Scientist: The target is RelE, the toxin of a bacterial toxin–antitoxin addiction module. Its sequence is: MRVIAAKTLKDYAADYHQAEQALLSWYEEASAASWNSPNELKDQYRNASILTTKRGVFNIQGNTYSLIVDIEYRLKIAFVVWFGTHKQYDQIDAKTVSYVKAN

The starting design is a helical minibinder of 93 residues: SLLEKIQDNLEKVNDIWIEGGGSSPAVMEAIINAVDSFAKKELPLIPDVNEKYLNKLKALAKQGPSLDEVMDLLKDFFEEALPELEKIKRASQ

Folding the sequences together gives this model.
Amino acid sequence: MRVIAAKTLKDYAADYHQAEQALLSWYEEASAASWNSPNELKDQYRNASILTTKRGVFNIQGNTYSLIVDIEYRLKIAFVVWFGTHKQYDQIDAKTVSYVKAN
Amino acid sequence: SLLEKIQDNLEKVNDIWIEGGGSSPAVMEAIINAVDSFAKKELPLIPDVNEKYLNKLKALAKQGPSLDEVMDLLKDFFEEALPELEKIKRASQ
Repeated sequence: MRVIAAKTLKDYAADYHQAEQALLSWYEEASAASWNSPNELKDQYRNASILTTKRGVFNIQGNTYSLIVDIEYRLKIAFVVWFGTHKQYDQIDAKTVSYVKAN
Repeated sequence: SLLEKIQDNLEKVNDIWIEGGGSSPAVMEAIINAVDSFAKKELPLIPDVNEKYLNKLKALAKQGPSLDEVMDLLKDFFEEALPELEKIKRASQ
């Protein structure tokens, strides 16, 4: 998949230093993957949640952090939408949260 | 491949948005120019599809769109473009 963007994940890693290695591992694995469907995504990431036809949620560093990604299966793109702690994730509407540039 | 070039263009659009800090007229003009240049260079065989989506992008730009709205429109553009190019490729065999 083309992960858009590595810069977005670097910005999150700067804000969440404990998550940096887990985010980089996810980036490498997703970049090497070629998901054709939500089923193929879940075959690789059994604990991922499929929220909508295009939106998945990945557990990062166990259940400590959540990563929201919009997947375009035909275009082989993974758009990074949101990253935060599990506690922060419980306080947002994950199905509808839009990308917001971090300050 | 054309798919990789599409991915590069979408990443470029995302970078323009993030560096510009939103949907200002200057940012939207840069995005429109990046998409128009890509379409002229890489999609010359589908001018009707190109014109359709560039007009939609220009109209969207006037509304102060979110990044999600811009990306959804460009996704629709490239999802329409790919099958049209495959039809042309098959007809030329």

Where does it sit on the target?

Colleague: Every structure and binding outcome here is computed rather than measured. Binder helices 1 and 4 cover a hydrophobic patch formed by the target's strand residues Ile4, Ile77 and Phe79 and its helical Leu75. Around it lie the target's charged Arg2, Glu72 and Arg74, and a loop carrying Ser98 and Tyr99.

Scientist: The first trial is Asp68→Thr + Glu79→Val, both in helix 4. How well does the binder bind afterward?

Colleague: Better than before, the prediction says, so both mutations are kept. Asp68 hydrogen-bonds to target Ser98, while Thr68 rests against that serine and bonds to the backbone of target Tyr99. Glu79 sits near the like charge of target Glu72, whereas Val79 nestles against target Glu72, Arg74 and Leu75. Relieving that repulsion may help, even though binder Lys75 loses its salt bridge to Glu72, but neither mutation can be credited alone.

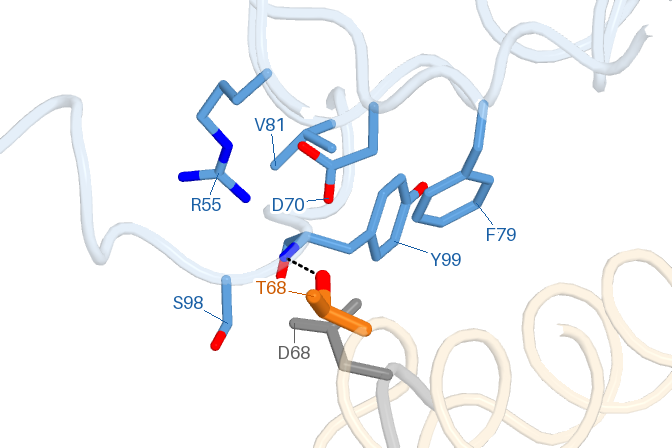
Asp68→Thr, with the old side chain gray, the new one orange, and target residues including Ser98 and Tyr99 blue. These views use one predicted model apiece and draw its polar contacts as dashes; the text counts only contacts that most of the models share.

Scientist: What would you expect from Leu67→Ile + Leu82→Phe, also in helix 4?

Colleague: Expect weaker binding, so both leucines stay. Ile67 touches target Phe79 and Tyr99, as leucine does. Leu82 grazes target Arg74 and Leu75, but Phe82 finds no lasting partner, and binder Lys75 loses contact with Leu75. Either mutation could spoil the fit.

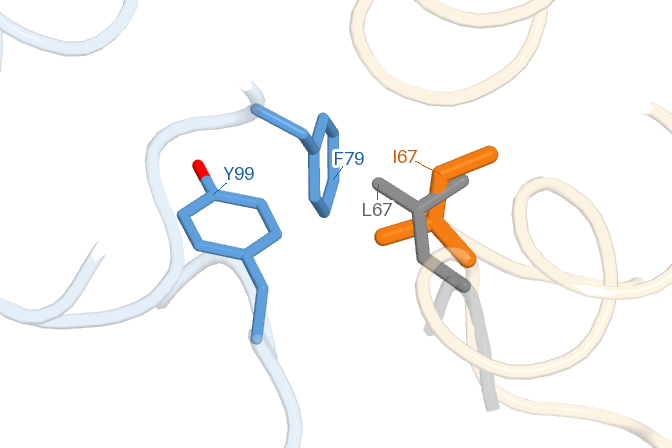
Leu67→Ile beside target Phe79 and Tyr99.

Scientist: Does Pro83→Asp strengthen, weaken or preserve binding?

Colleague: It strengthens it, by this prediction, and is carried forward. Pro83 has no stable contact with the target, while aspartate forms a salt bridge with target Arg74. Removing a proline may also steady helix 4.

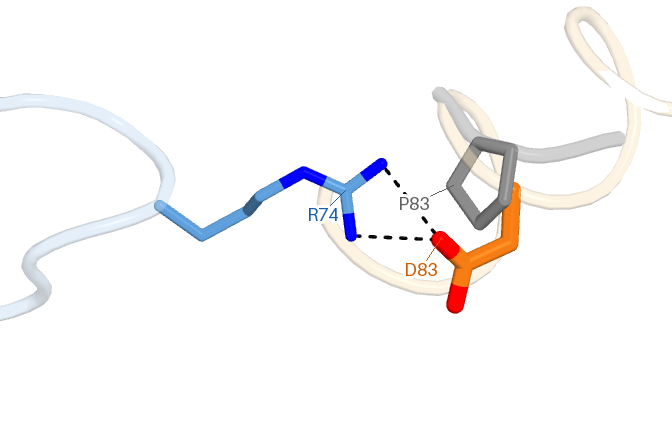
Pro83→Asp beside target Arg74.

Scientist: Would Ser92→Asn improve on the best design so far?

Colleague: No, it is predicted to be a lateral change and is not kept. At this far end of helix 4, neither side chain engages the target.

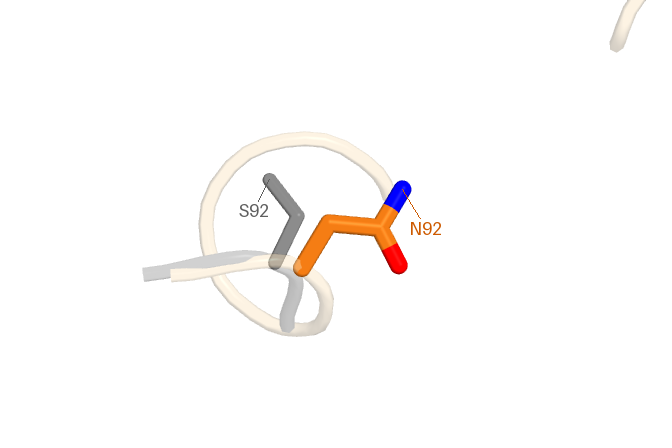
Ser92→Asn, with no target residue near enough to draw.

Scientist: Would the Val79→Asp variant bind more weakly or more strongly?

Colleague: More weakly, in the prediction, so valine stays. Aspartate gains a salt bridge and a backbone hydrogen bond with target Arg74, but gives up valine's contacts with target Glu72 and Leu75. That packing seems worth more, and an acid may be unwelcome so near Glu72.

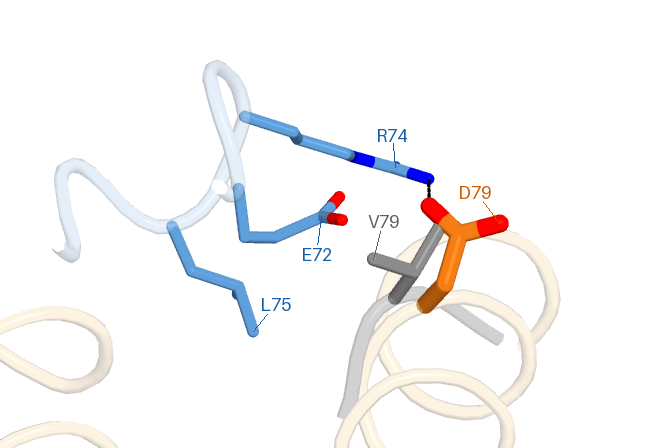
Val79→Asp among target Glu72, Arg74 and Leu75.

Scientist: How should Asp8→Pro + Asp72→Ile rank against the best design so far?

Colleague: Level with it in predicted binding, and neither is adopted. In helix 1, Pro8 loses the salt bridge to target Arg2. In helix 4, Ile72 trades a repulsion from target Asp70 for contact with target Phe79. The binder also shifts, taking its Leu3 off target Leu75. Gains and losses may cancel.

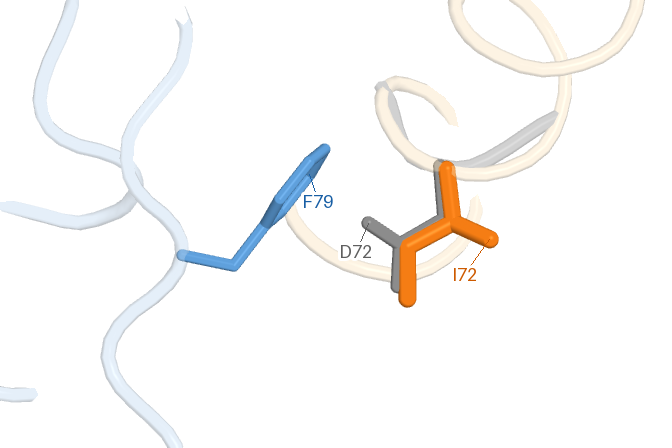
Asp72→Ile near target Phe79, with the old binder overlaid on the new pose.

Scientist: After Leu3→Ile + Glu11→Trp in helix 1, how well does it bind?

Colleague: Less well, as modelled, so the pair is dropped. Leu3 lies against target Leu75, which Ile3 only brushes. Trp11 spreads over target Arg2, Ile4 and Ala5 but lacks glutamate's salt bridge to Arg2. Looser packing at position 3 or excess bulk at 11 could be responsible.

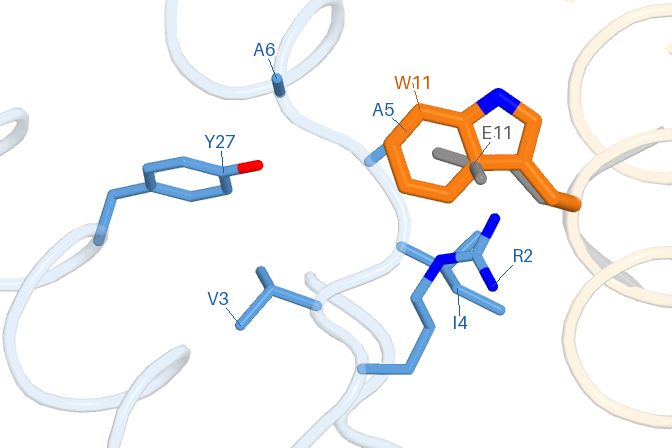
Glu11→Trp with target residues including Arg2, Ile4 and Ala5.

Scientist: What should I expect if Glu19→Asp is applied?

Colleague: Expect roughly unchanged binding, so Glu19 remains. This helix 1 glutamate hardly reaches target Lys7, while aspartate forms a salt bridge with it. A peripheral ion pair may add little because water competes for both charges.

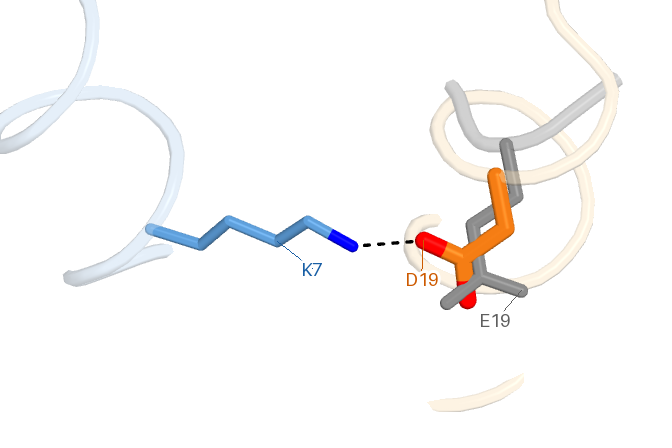
Glu19→Asp beside target Lys7.

Scientist: What is your best estimate for Glu11→Ile?

Colleague: Predicted binding is preserved, and the mutation is not taken up. Isoleucine loses the salt bridge to target Arg2 but still touches both that residue and target Ile4. Nonpolar contact can apparently stand in for the charge pair.

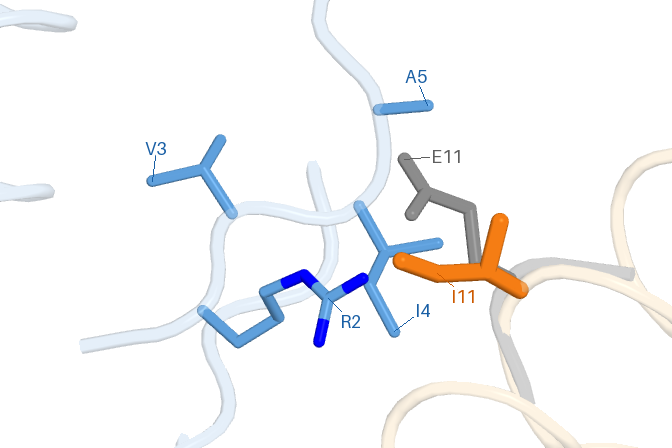
Glu11→Ile beside target Arg2, Val3, Ile4 and Ala5.

Scientist: Would switching to the Asn14→Ala variant improve matters?

Colleague: Yes, it is a predicted improvement and becomes the best design so far. In helix 1, Asn14 presses against target Ile4, which alanine only skims. No added contact explains the gain. Perhaps a polar amide is costly beside that hydrophobic side chain, and alanine also favors a helix.

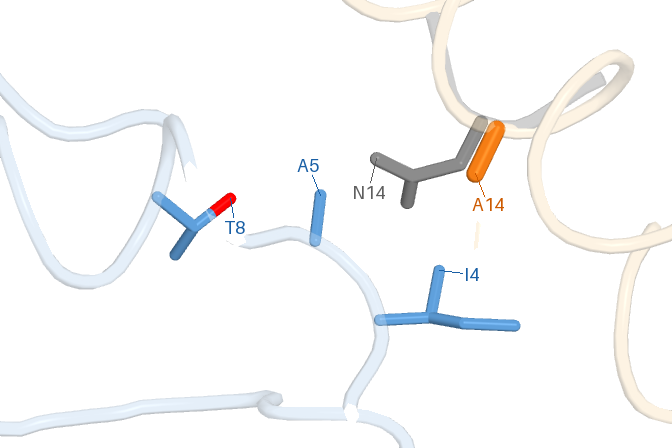
Asn14→Ala near target Ile4, Ala5 and Thr8.

Scientist: Would Glu11→Val make binding weaker or stronger?

Colleague: Probably neither; the two are computed to be roughly equal, and Glu11 stays. Valine leans on target Arg2 and Ile4 without the salt bridge, while binder Gln7 gains a hydrogen bond to Arg2. As with isoleucine, a modest hydrophobic side chain seems a fair exchange.

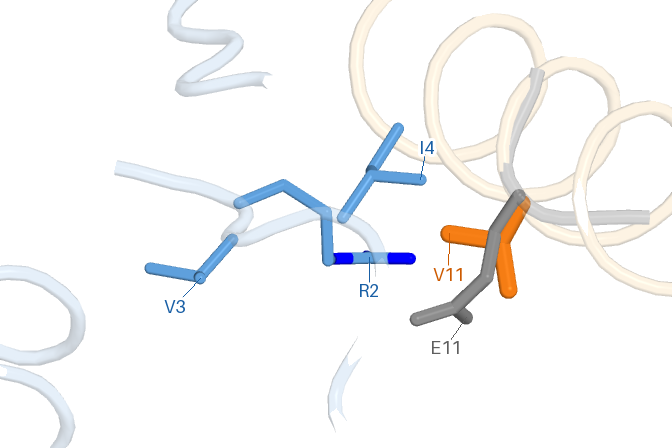
Glu11→Val beside target Arg2, Val3 and Ile4.

Scientist: Where does Lys75→Phe + Ala81→Val, in helix 4, rank?

Colleague: Level with the best design so far, by prediction, so it is set aside. Phe75 keeps lysine's contacts with target Glu72 and Leu75 and adds target Ile77, while position 81 stays out of the interface. Binder Gln7 loses its hydrogen bond to the backbone of target Lys76, possibly offsetting the extra packing.

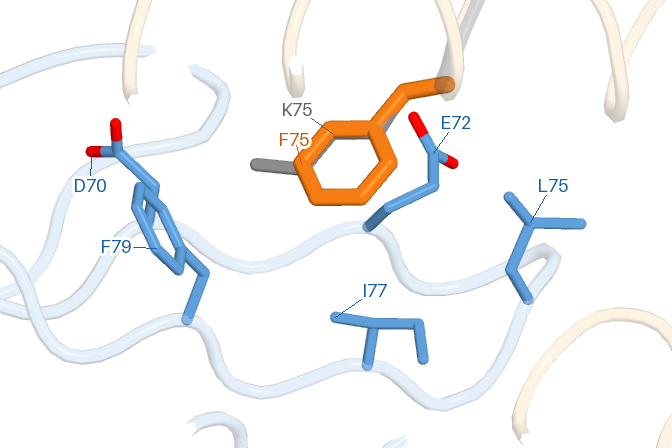
Lys75→Phe with target residues including Glu72, Leu75 and Ile77.

Scientist: How well does it bind after Asp8→Tyr + Asp15→Ile, in helix 1?

Colleague: About as well as before, as modelled, and neither is retained. Tyr8 replaces the salt bridge to target Arg2 with a glancing touch. Asp15 scarcely meets target Ala5, whereas Ile15 lies against target Lys7. Binder Gln7 again loses its bond to target Lys76, so the changes may balance.

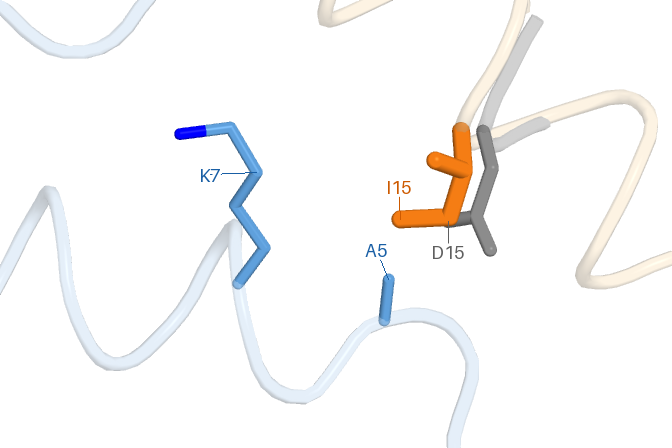
Asp15→Ile near target Ala5 and Lys7.

Scientist: What would you expect of Glu4→Leu?

Colleague: Expect much the same binding, so Glu4 stays. Both side chains only graze target Arg2 from early in helix 1. Elsewhere, binder Ile6 picks up target Leu75, and the bond from binder Gln7 to target Lys76 is lost.

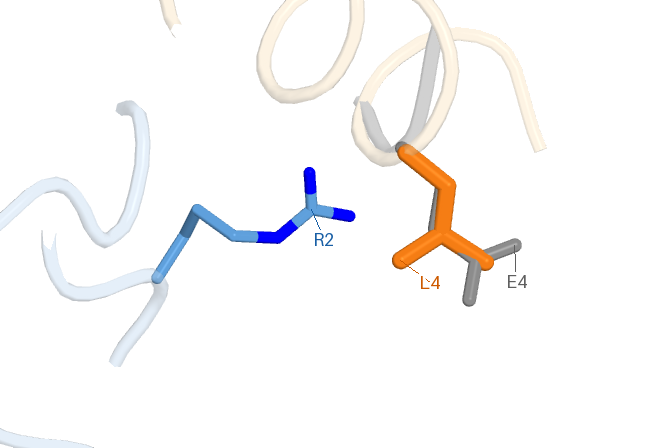
Glu4→Leu near target Arg2.

Scientist: And does Glu4→Phe strengthen, weaken or preserve binding?

Colleague: It preserves it, by this prediction, and is not carried forward. Like glutamate, the ring makes only faint contact with target Arg2, which suggests that this position is too peripheral to matter much.

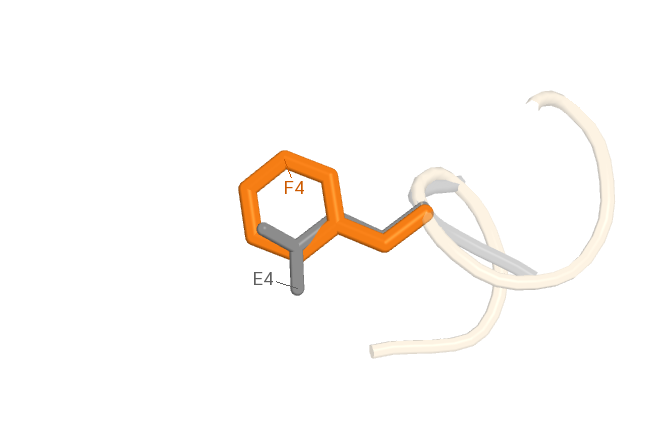
Glu4→Phe, with no target residue close enough to show.

Scientist: Would adopting Asp15→Asn be an improvement?

Colleague: No, it is modelled as a sideways move, and Asp15 remains. Acid and amide alike just brush target Ala5, so the charge appears dispensable.

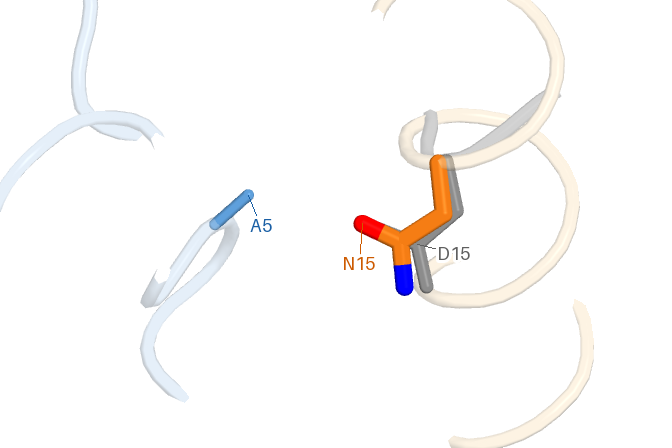
Asp15→Asn near target Ala5.

Scientist: Would Ala14→Ser + Val79→Lys bind more weakly than the best design so far, or more strongly?

Colleague: About equally, the prediction says, so alanine and valine stay. Ser14 remains small, lightly touching target Ala5 and Phe79 as well as Ile4. Lys79 keeps valine's contacts with target Glu72, Arg74 and Leu75 and adds a salt bridge to Glu72, while binder Glu86 pairs with Arg74. Lysine's hydrocarbon stem may supply the packing that aspartate lacks, though the two mutations could mask each other.

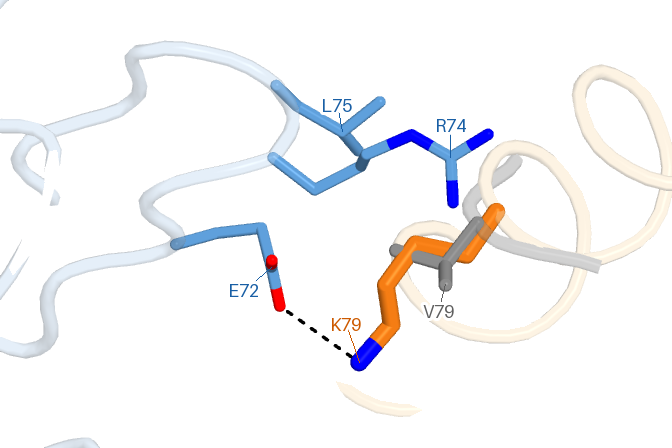
Val79→Lys among target Glu72, Arg74 and Leu75.

Scientist: How should Asp8→Gln be ranked?

Colleague: Level in computed binding, and it is not kept. Glutamine loses the salt bridge to target Arg2 and hardly touches it, implying that this bridge contributes little.

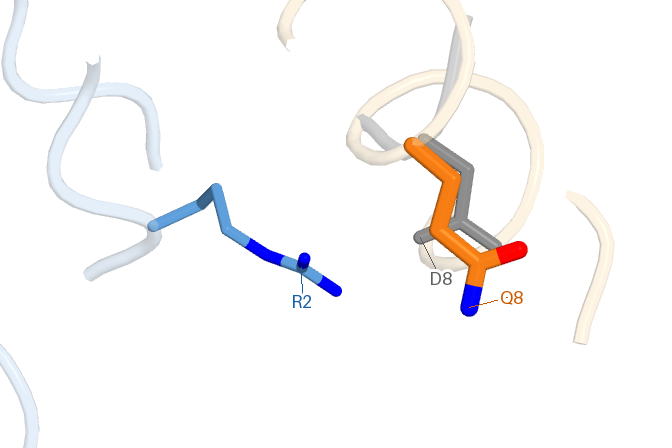
Asp8→Gln beside target Arg2.

Scientist: After Leu67→Ser, how well does the binder bind?

Colleague: Less well than before, by prediction, so Leu67 stays. Leucine fits against target Phe79 and Tyr99. Serine still touches Tyr99 and hydrogen-bonds to its backbone, but loses Phe79. Binder Thr68 also loses its own bond to Tyr99, and binder Met71 comes off target Ile4. A small polar group seems a poor substitute for leucine beside those aromatic rings.

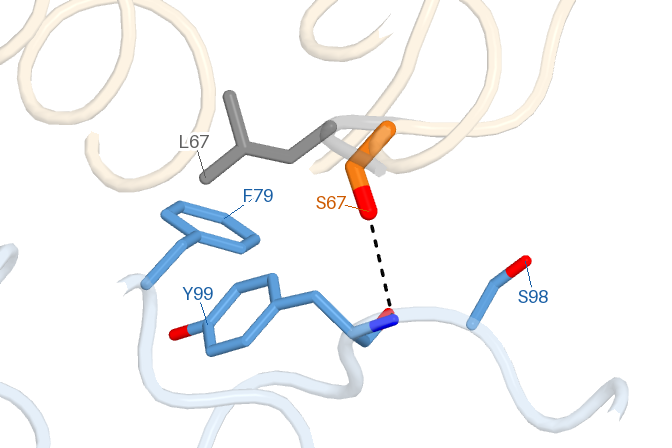
Leu67→Ser beside target Phe79, Ser98 and Tyr99.

Scientist: Which design is best overall?

Colleague: The one carrying Asn14→Ala + Asp68→Thr + Glu79→Val + Pro83→Asp. It is predicted to bind far better than the start, with a confidently modelled interface. Its sequence is: SLLEKIQDNLEKVADIWIEGGGSSPAVMEAIINAVDSFAKKELPLIPDVNEKYLNKLKALAKQGPSLTEVMDLLKDFFVEALDELEKIKRASQ

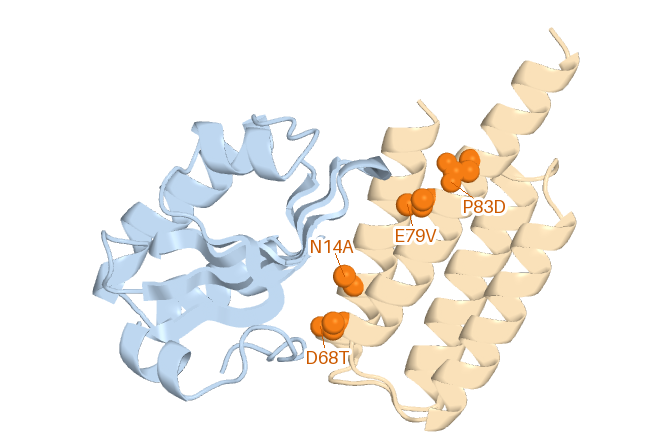
The final complex, with the target pale blue, the binder pale orange, and side chains that differ from the start as orange spheres.

Scientist: So what does this target want from a binder?

Colleague: The predictions favor a well-fitted hydrophobic center. From binder helix 4, Leu67 meets target Phe79 and Tyr99, Met71 meets target Ile4 and Phe79, and Phe78 and Val79 cover target Leu75. From helix 1, Leu3 and Leu10 cover target Leu75 and Ile77, Trp17 and Ile18 reach target Tyr99, and Gln7 hydrogen-bonds to the target backbone. Several of these are never varied, so their importance is inferred from contacts alone.

They also favor a small residue at binder position 14, an acid at 83 facing target Arg74, and a side chain at 79 with hydrocarbon to lay against target Leu75. Threonine at 68 is supported only together with Val79. Position 11 accepts glutamate, isoleucine or valine, while 4, 8, 15, 19 and 92 appear tolerant of the substitutions tried.

The things to avoid are an acid at 79, serine at 67, and the pairs Leu67→Ile + Leu82→Phe and Leu3→Ile + Glu11→Trp. In these predictions, a new salt bridge or hydrogen bond does not make up for packing lost at 67 or 79.